# Side-chain changes in a minibinder against a methyltransferase domain-containing protein

A tyrosine on one of the target's helices offers its aromatic ring as a packing surface for the second helix of a 94-residue minibinder. The target is a methyltransferase domain-containing protein from Debaryomycetaceae, possibly a single domain of it. All structures and binding changes here are computed from predicted interfaces, not measured.

Target sequence: MTEEQAYYKKGFHKSVADTHAGRTVENSSKFTLSVLKPDFKVLDVGSGPGTITVDFAQRYLTKNGGSIIGIEPTQELIDQADAYKKEAAPELKNIKFQLGSVYKIPFDNDTFDLVHAHQVVVHLQDPILALQEMKRVTKPGGFVCVKDGDLESSIITPEKYEPLKQSRLLKAKNSNSTDIRGGRKLRERAIRAGYEPENIVSSLSYWLIGDTRASKQNWASLLKSREQHGGEVMYPNDKERDNLAREQNIELLDEWGKDVAALYAVTNFEIIYKKPFP

Starting binder: GPEETAKEYMKEFEEIKKKYPDADPKAYALVKVKLASILKVYVKMIKENRPATESELYALIVGIETAIGMVGGLEYGIPLSELLLKAYDLVLSN

Modelled complex:
Amino acid sequence: MTEEQAYYKKGFHKSVADTHAGRTVENSSKFTLSVLKPDFKVLDVGSGPGTITVDFAQRYLTKNGGSIIGIEPTQELIDQADAYKKEAAPELKNIKFQLGSVYKIPFDNDTFDLVHAHQVVVHLQDPILALQEMKRVTKPGGFVCVKDGDLESSIITPEKYEPLKQSRLLKAKNSNSTDIRGGRKLRERAIRAGYEPENIVSSLSYWLIGDTRASKQNWASLLKSREQHGGEVMYPNDKERDNLAREQNIELLDEWGKDVAALYAVTNFEIIYKKPFP
Amino acid sequence: GPEETAKEYMKEFEEIKKKYPDADPKAYALVKVKLASILKVYVKMIKENRPATESELYALIVGIETAIGMVGGLEYGIPLSELLLKAYDLVLSN
Repeated sequence: MTEEQAYYKKGFHKSVADTHAGRTVENSSKFTLSVLKPDFKVLDVGSGPGTITVDFAQRYLTKNGGSIIGIEPTQELIDQADAYKKEAAPELKNIKFQLGSVYKIPFDNDTFDLVHAHQVVVHLQDPILALQEMKRVTKPGGFVCVKDGDLESSIITPEKYEPLKQSRLLKAKNSNSTDIRGGRKLRERAIRAGYEPENIVSSLSYWLIGDTRASKQNWASLLKSREQHGGEVMYPNDKERDNLAREQNIELLDEWGKDVAALYAVTNFEIIYKKPFP
Repeated sequence: GPEETAKEYMKEFEEIKKKYPDADPKAYALVKVKLASILKVYVKMIKENRPATESELYALIVGIETAIGMVGGLEYGIPLSELLLKAYDLVLSN
């Protein structure tokens, strides 16, 4: 019960948005499993705290030199990912974290069997350049696998909580930190980056939050903390209105976190691209 | 000083872990690492008499949503999430 198998067709609900175990391949990158082989050399772009990266190495890249490299642009994130690996899976030898920018990936052409990016391209100022670099380092016959959320199509329920969604959309627009329509643009961006359309397979998945009391409470607490301490603004030209809206959002989040009917869902767009032979 | 505050937070993490031994070991690993990194930034801020750098804040933000999501479906995740957010507040308030 404490660990749900993701994606049970038997009607369990929260299986694909794994609120119990955090980010694993099964709950976050399951779409890659249709092409992943245990001897692949994998690059994980924007590997973050390393949870998905470690899961790839530990559970899936288990034969004949299968390996994964995670890259992030800051040493602080690399240090955290290394510490996580040491704490969670000290025995693993087929995994490395190193500095790297997605705008100039520090590897030669045609190096990896699979290049993976989870919730990275949606945050970039130049997603086309990033997708070009991911293609460049992928072997002919290898794969680029990308998954990005689409905030504008998200659903918060019941309807009384809709102002919380609109607030998040305003903040994202004002900060320019996330493309609120980035998920739906992923396929077109890949094509503009030079990915041959006949070699792209698109799919969907979703995150569902609030299916347990704990998940509601924890998500609401996170969002309240961001209201209280974040630099994100809804009304940059009206400080009084912005402060009032923050107070209203905190009250709505308190209610949402206790409301047994409450749910929040985010659609994720996914592509698998197979790089052709020259 | 700030090292004693950091030790108190790490002790509270260990007490929660002892109280709820059935939680996913990878969830505890991630929370432990994230808590330690938040507290390391806090100690450096106080010792160097400066706010957190942009690089430090970026690294803290990137994984905190994942850490809270990792424990968020678990009843025992509530005190872990509260501890992480309390530690994060130390960095943001100083």

Each round alters the parent sequence, meaning the best binder so far, and is compared with it.

## Helix 3 and its surroundings

Round 1 puts aspartate in place of Ile61, a helix 3 residue with no stable contact with the target. The variant ranks better and becomes the parent sequence. Asp61 lies against target Phe12 and forms a salt bridge with target Arg226. This charge pairing probably explains the gain, although binder Glu75 loses its bridge to target Arg213.

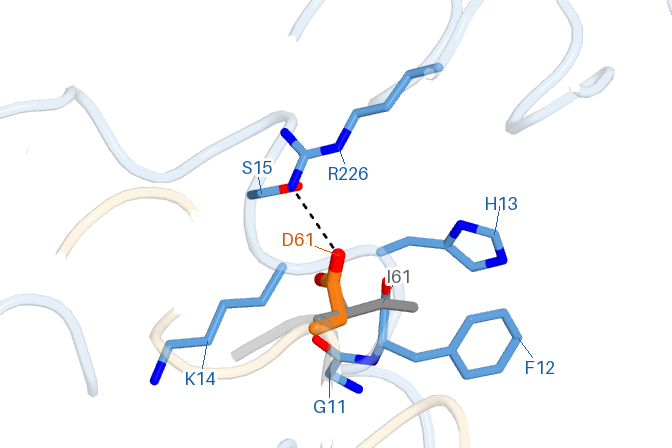
Aspartate (orange) in place of Ile61 (gray), with target residues including Phe12 and Arg226 in blue. Each close-up shows one of several predicted models, with close polar atoms joined by dashes; the discussion ignores those that don't recur across predictions.

Round 2 combines alanine in place of Glu65 with glutamate in place of Leu74. Glu65 touches target Ser15 and Leu222, makes a backbone hydrogen bond to His20 and pairs with Arg226, while Leu74, in a loop, only grazes target Ala214. The pair is predicted to boost binding, and both changes are kept. Ala65 rests on target Ala17, Glu74 skims Ala214 and Asn218, and the bridge to Arg213 returns. Binder Gly73 also gains a backbone hydrogen bond to target Thr212. Removing an acid near Asp61 may ease repulsion, but neither change is tested alone.

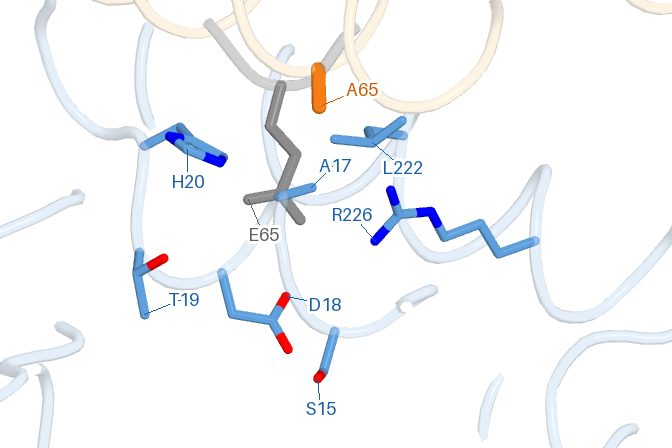
Alanine in place of Glu65, with target Ser15, Ala17, His20, Leu222 and Arg226.

Round 3 introduces leucine in place of both Ala29 and Ala59. On helix 2, Ala29 nestles against target Tyr84, Glu87 and Ala88; on helix 3, Ala59 meets target Glu76 and Leu77 and makes a backbone hydrogen bond to Gln80. This variant ranks far worse and is dropped. Leu29 retains only Glu87, Leu59 loses Leu77, and binder Lys32 gives up its salt bridge with target Glu87. Added bulk may displace helix 2, though this round cannot separate the two changes.

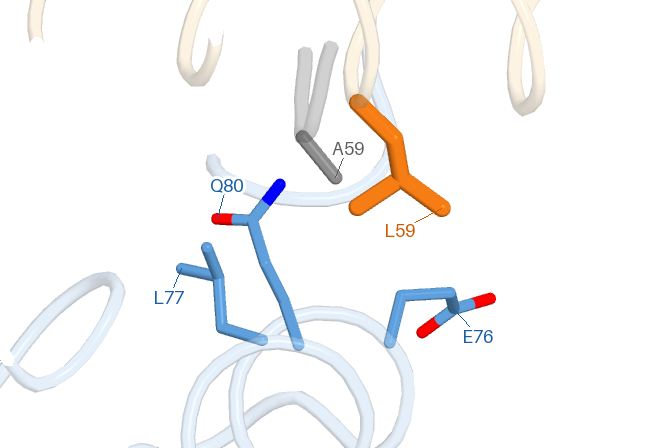
Leucine in place of Ala59, with target Glu76, Leu77 and Gln80.

Round 4 tests methionine in place of Thr66, which sits against target Arg23 and Pro49. The change is expected to reduce affinity, so threonine stays. Met66 keeps the same partners, and the contacts do not explain the decline. A long, flexible side chain may simply fit this spot less well.

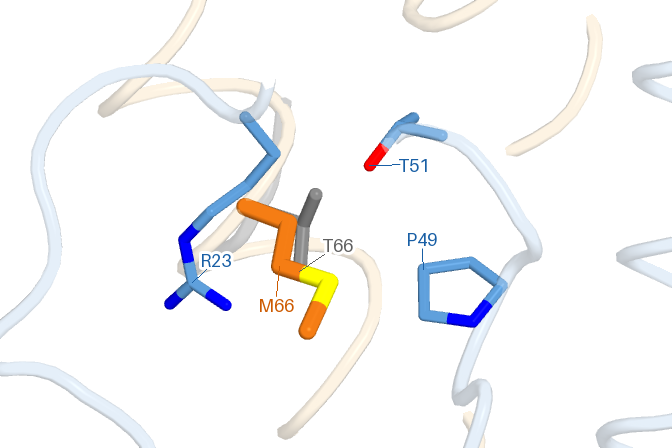
Methionine in place of Thr66, with target Arg23, Pro49 and Thr51.

## Helices 1, 3 and 4

Round 5 puts glutamate in place of Lys7, on helix 1, which has no lasting target contact. The ranking is essentially unchanged, and the parent sequence stands. Glu7 finds no partner either, so the reversed charge is probably too distant to matter.

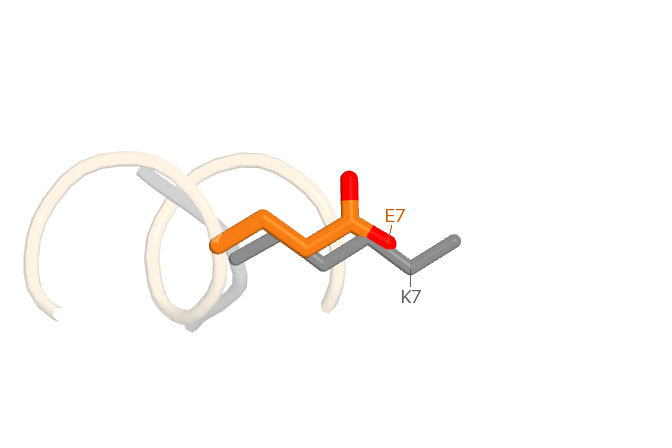
Glutamate in place of Lys7, with no target residue near enough to draw.

Round 6 tries valine in place of Thr66, the neighbor of target Arg23 and Pro49. It comes out level in the prediction and is not adopted. Val66 preserves both contacts. Valine resembles threonine in shape but lacks its hydroxyl, so, taken with methionine, it suggests that a compact, branched shape matters more here than polarity.

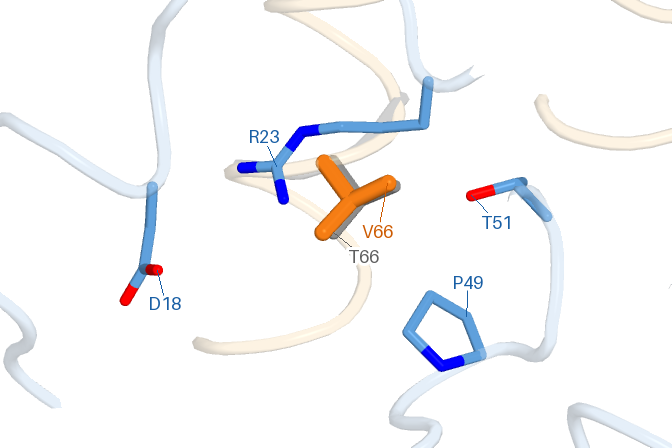
Valine in place of Thr66, with target Asp18, Arg23, Pro49 and Thr51.

Round 7 introduces histidine in place of Leu85, which reaches from helix 4 to target Ser221 and Leu222. The variant comes out behind in the prediction and is set aside. His85 touches the same residues, but binder Ser81 no longer packs against target Asn218. A flat, polar ring is probably a poorer partner for Leu222 than an aliphatic side chain.

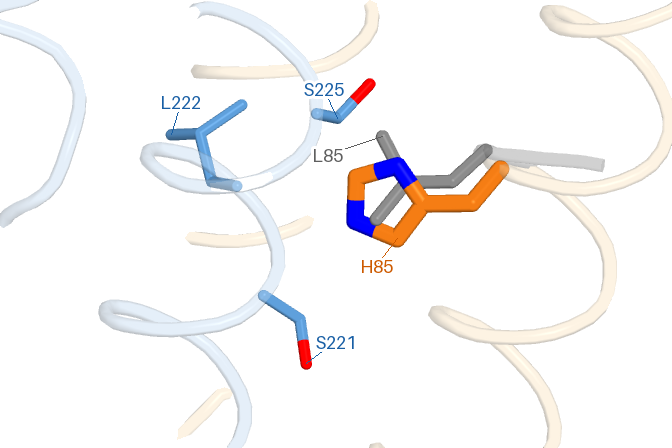
Histidine in place of Leu85, with target Ser221, Leu222 and Ser225.

Round 8 puts glutamine in place of Gly69, a helix 3 residue that only brushes target His20, Ala21 and Gly22. Predicted binding stays about the same, and glycine is retained. Gln69 lies along His20 and Ala21 and hydrogen-bonds to their backbone. The cost of ordering and desolvating a flexible polar side chain may cancel the benefit of these contacts.

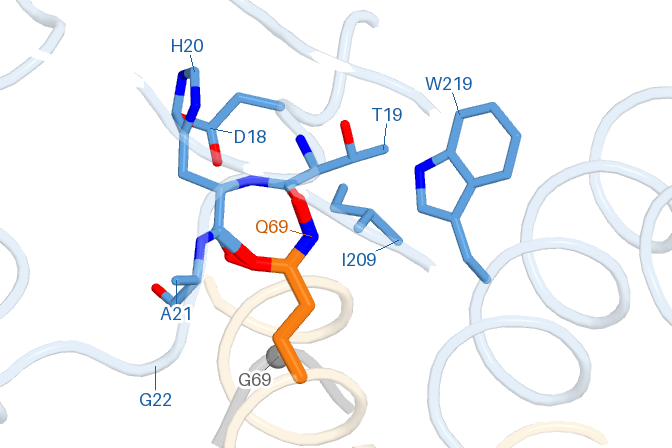
Glutamine in place of Gly69, with target residues including His20, Ala21 and Gly22.

Round 9 tests tyrosine in place of Ala59, which contacts target Glu76, Leu77 and Gln80. The variant ranks alongside the parent sequence and does not replace it. Tyr59 keeps the same packing and the backbone hydrogen bond to Gln80. Room for so large a ring points to Leu29 as the likelier problem in round 3, without proving it.

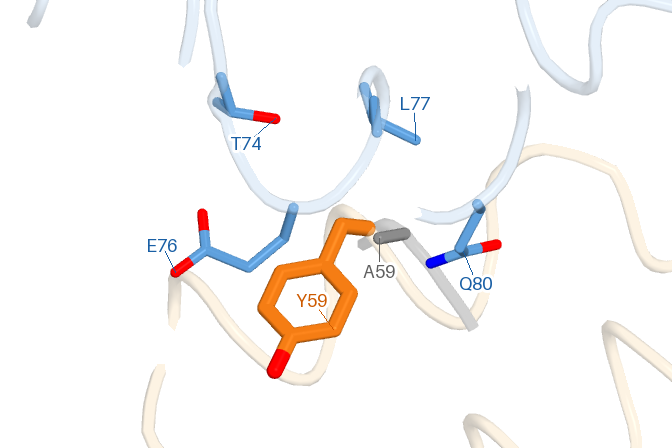
Tyrosine in place of Ala59, with target Thr74, Glu76, Leu77 and Gln80.

Round 10 pairs arginine in place of Ser55 with phenylalanine in place of Leu57, both on helix 3. Ser55 hydrogen-bonds to target Glu76, whereas Leu57 has no consistent target partner. Expected affinity hardly moves, and neither change is kept. Arg55 forms a salt bridge with Glu76 and touches target Thr74, Phe57 stays unengaged, and binder Thr66 loses target Pro49. The bridge may be worth little more than the hydrogen bond it replaces, or the two changes may offset each other.

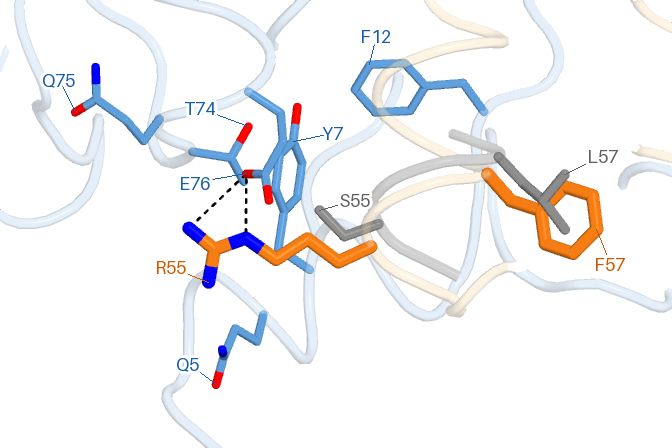
Arginine in place of Ser55 and phenylalanine in place of Leu57, with target residues including Phe12, Thr74 and Glu76.

## Helices 2 and 4

Round 11 introduces leucine in place of Val33, a helix 2 residue seated against target Ala83, Tyr84 and Glu87. The change is predicted to diminish binding sharply, and valine remains. Leu33 reaches the same residues, but binder Lys32 and Ser37 lose their packing against target Glu87 and Gln80, respectively. The longer side chain probably wedges closely fitted helices apart.

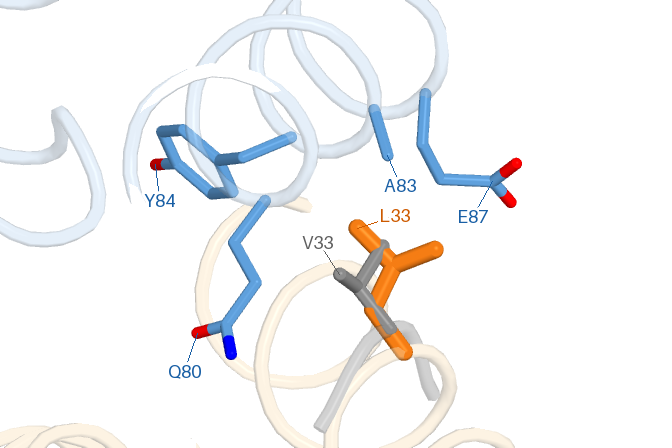
Leucine in place of Val33, with target Gln80, Ala83, Tyr84 and Glu87.

Round 12 tries alanine in place of Leu30, which leans from helix 2 on target Thr51 and Tyr84. The two sequences rank about equally, so the parent sequence is retained. Ala30 keeps Tyr84 and gives up Thr51, which binder Thr66 now touches, perhaps making up for the loss.

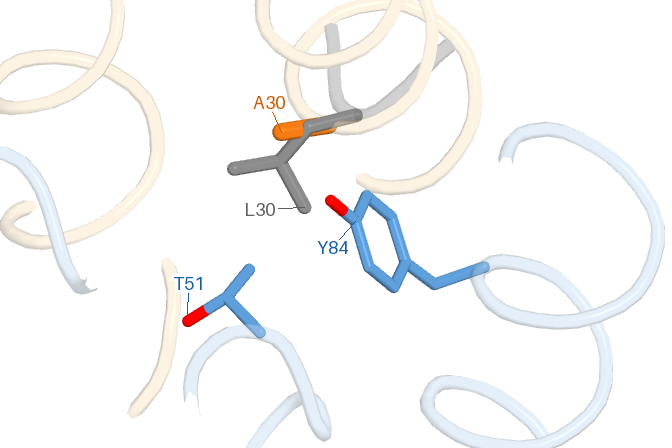
Alanine in place of Leu30, with target Thr51 and Tyr84.

Round 13 puts leucine in place of Tyr88, a helix 4 residue without a persistent target contact. The variant comes out neither ahead nor behind in the prediction and is not carried forward. Leu88 also stays off the target, which likely explains the result.

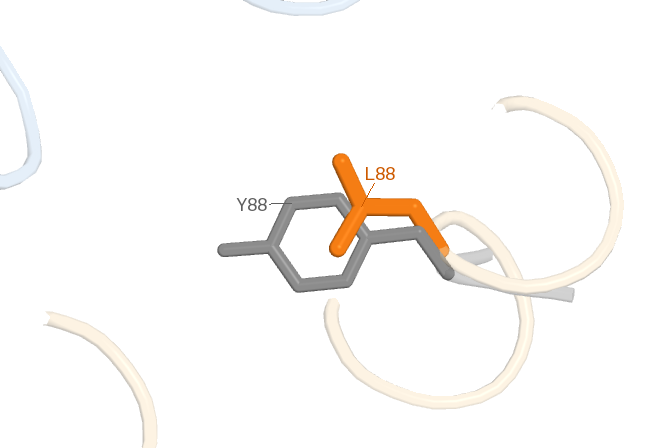
Leucine in place of Tyr88, with no target residue close enough to show.

Round 14 tests isoleucine in place of Lys34, which extends from helix 2 to touch and hydrogen-bond with target Gln80. The change is expected to enhance affinity and joins the parent sequence. Ile34 packs against Gln80 without the hydrogen bond. Binder Val33 gains contact with Gln80 as Ser37 loses it, and binder Tyr58 and Val62 reach target Tyr8 and Pro49, respectively. A compact nonpolar side chain may be easier to bury here than a charged lysine.

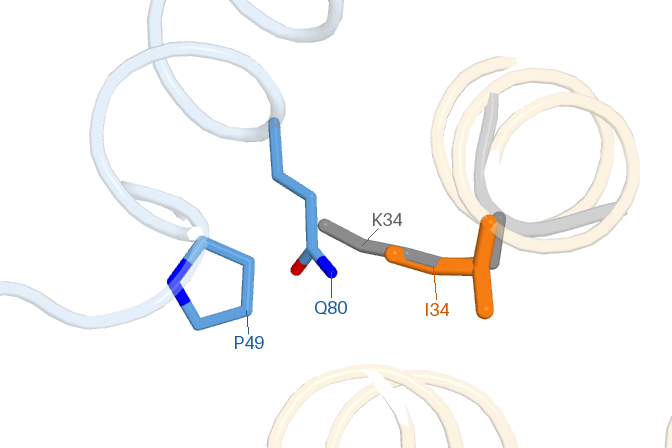
Isoleucine in place of Lys34, with target Pro49 and Gln80.

## The whole interface

The best design of the series comes from round 14 and carries Ile34, Asp61, Ala65 and Glu74. It ranks far better than the starting binder, and its interface is predicted with confidence.

Final binder: GPEETAKEYMKEFEEIKKKYPDADPKAYALVKVILASILKVYVKMIKENRPATESELYALDVGIATAIGMVGGEEYGIPLSELLLKAYDLVLSN

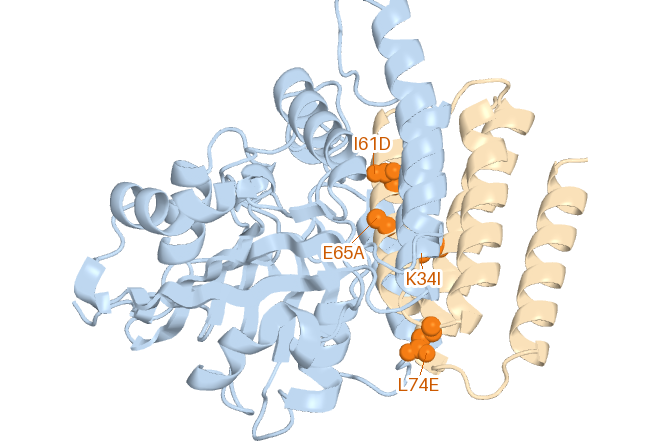
The final complex, with the target pale blue, the binder pale orange and side chains that differ from the start as orange spheres.

On binder helix 2, the predictions favor a close nonpolar fit against the target helix spanning Gln80 to Ala88: valine at 33, isoleucine at 34 and probably alanine at 29, with Lys32 pairing with target Glu87. On helix 3, they favor an acid at 61 facing target Arg226 and a compact, branched residue at 66, while Ala65 and the loop residue Glu74 are supported only as a pair. On helix 4, they prefer leucine at 85 against target Leu222. Binder Tyr58, Val62, Ile68 and Ile78 add packing, and Gly72 adds backbone hydrogen bonds, though none of these is varied.

The predictions argue against extra bulk at 33 and probably 29, a long side chain at 66 and a polar ring at 85. They show little to gain from the polar contacts added at 55 and 69, or from the changes tried away from the interface.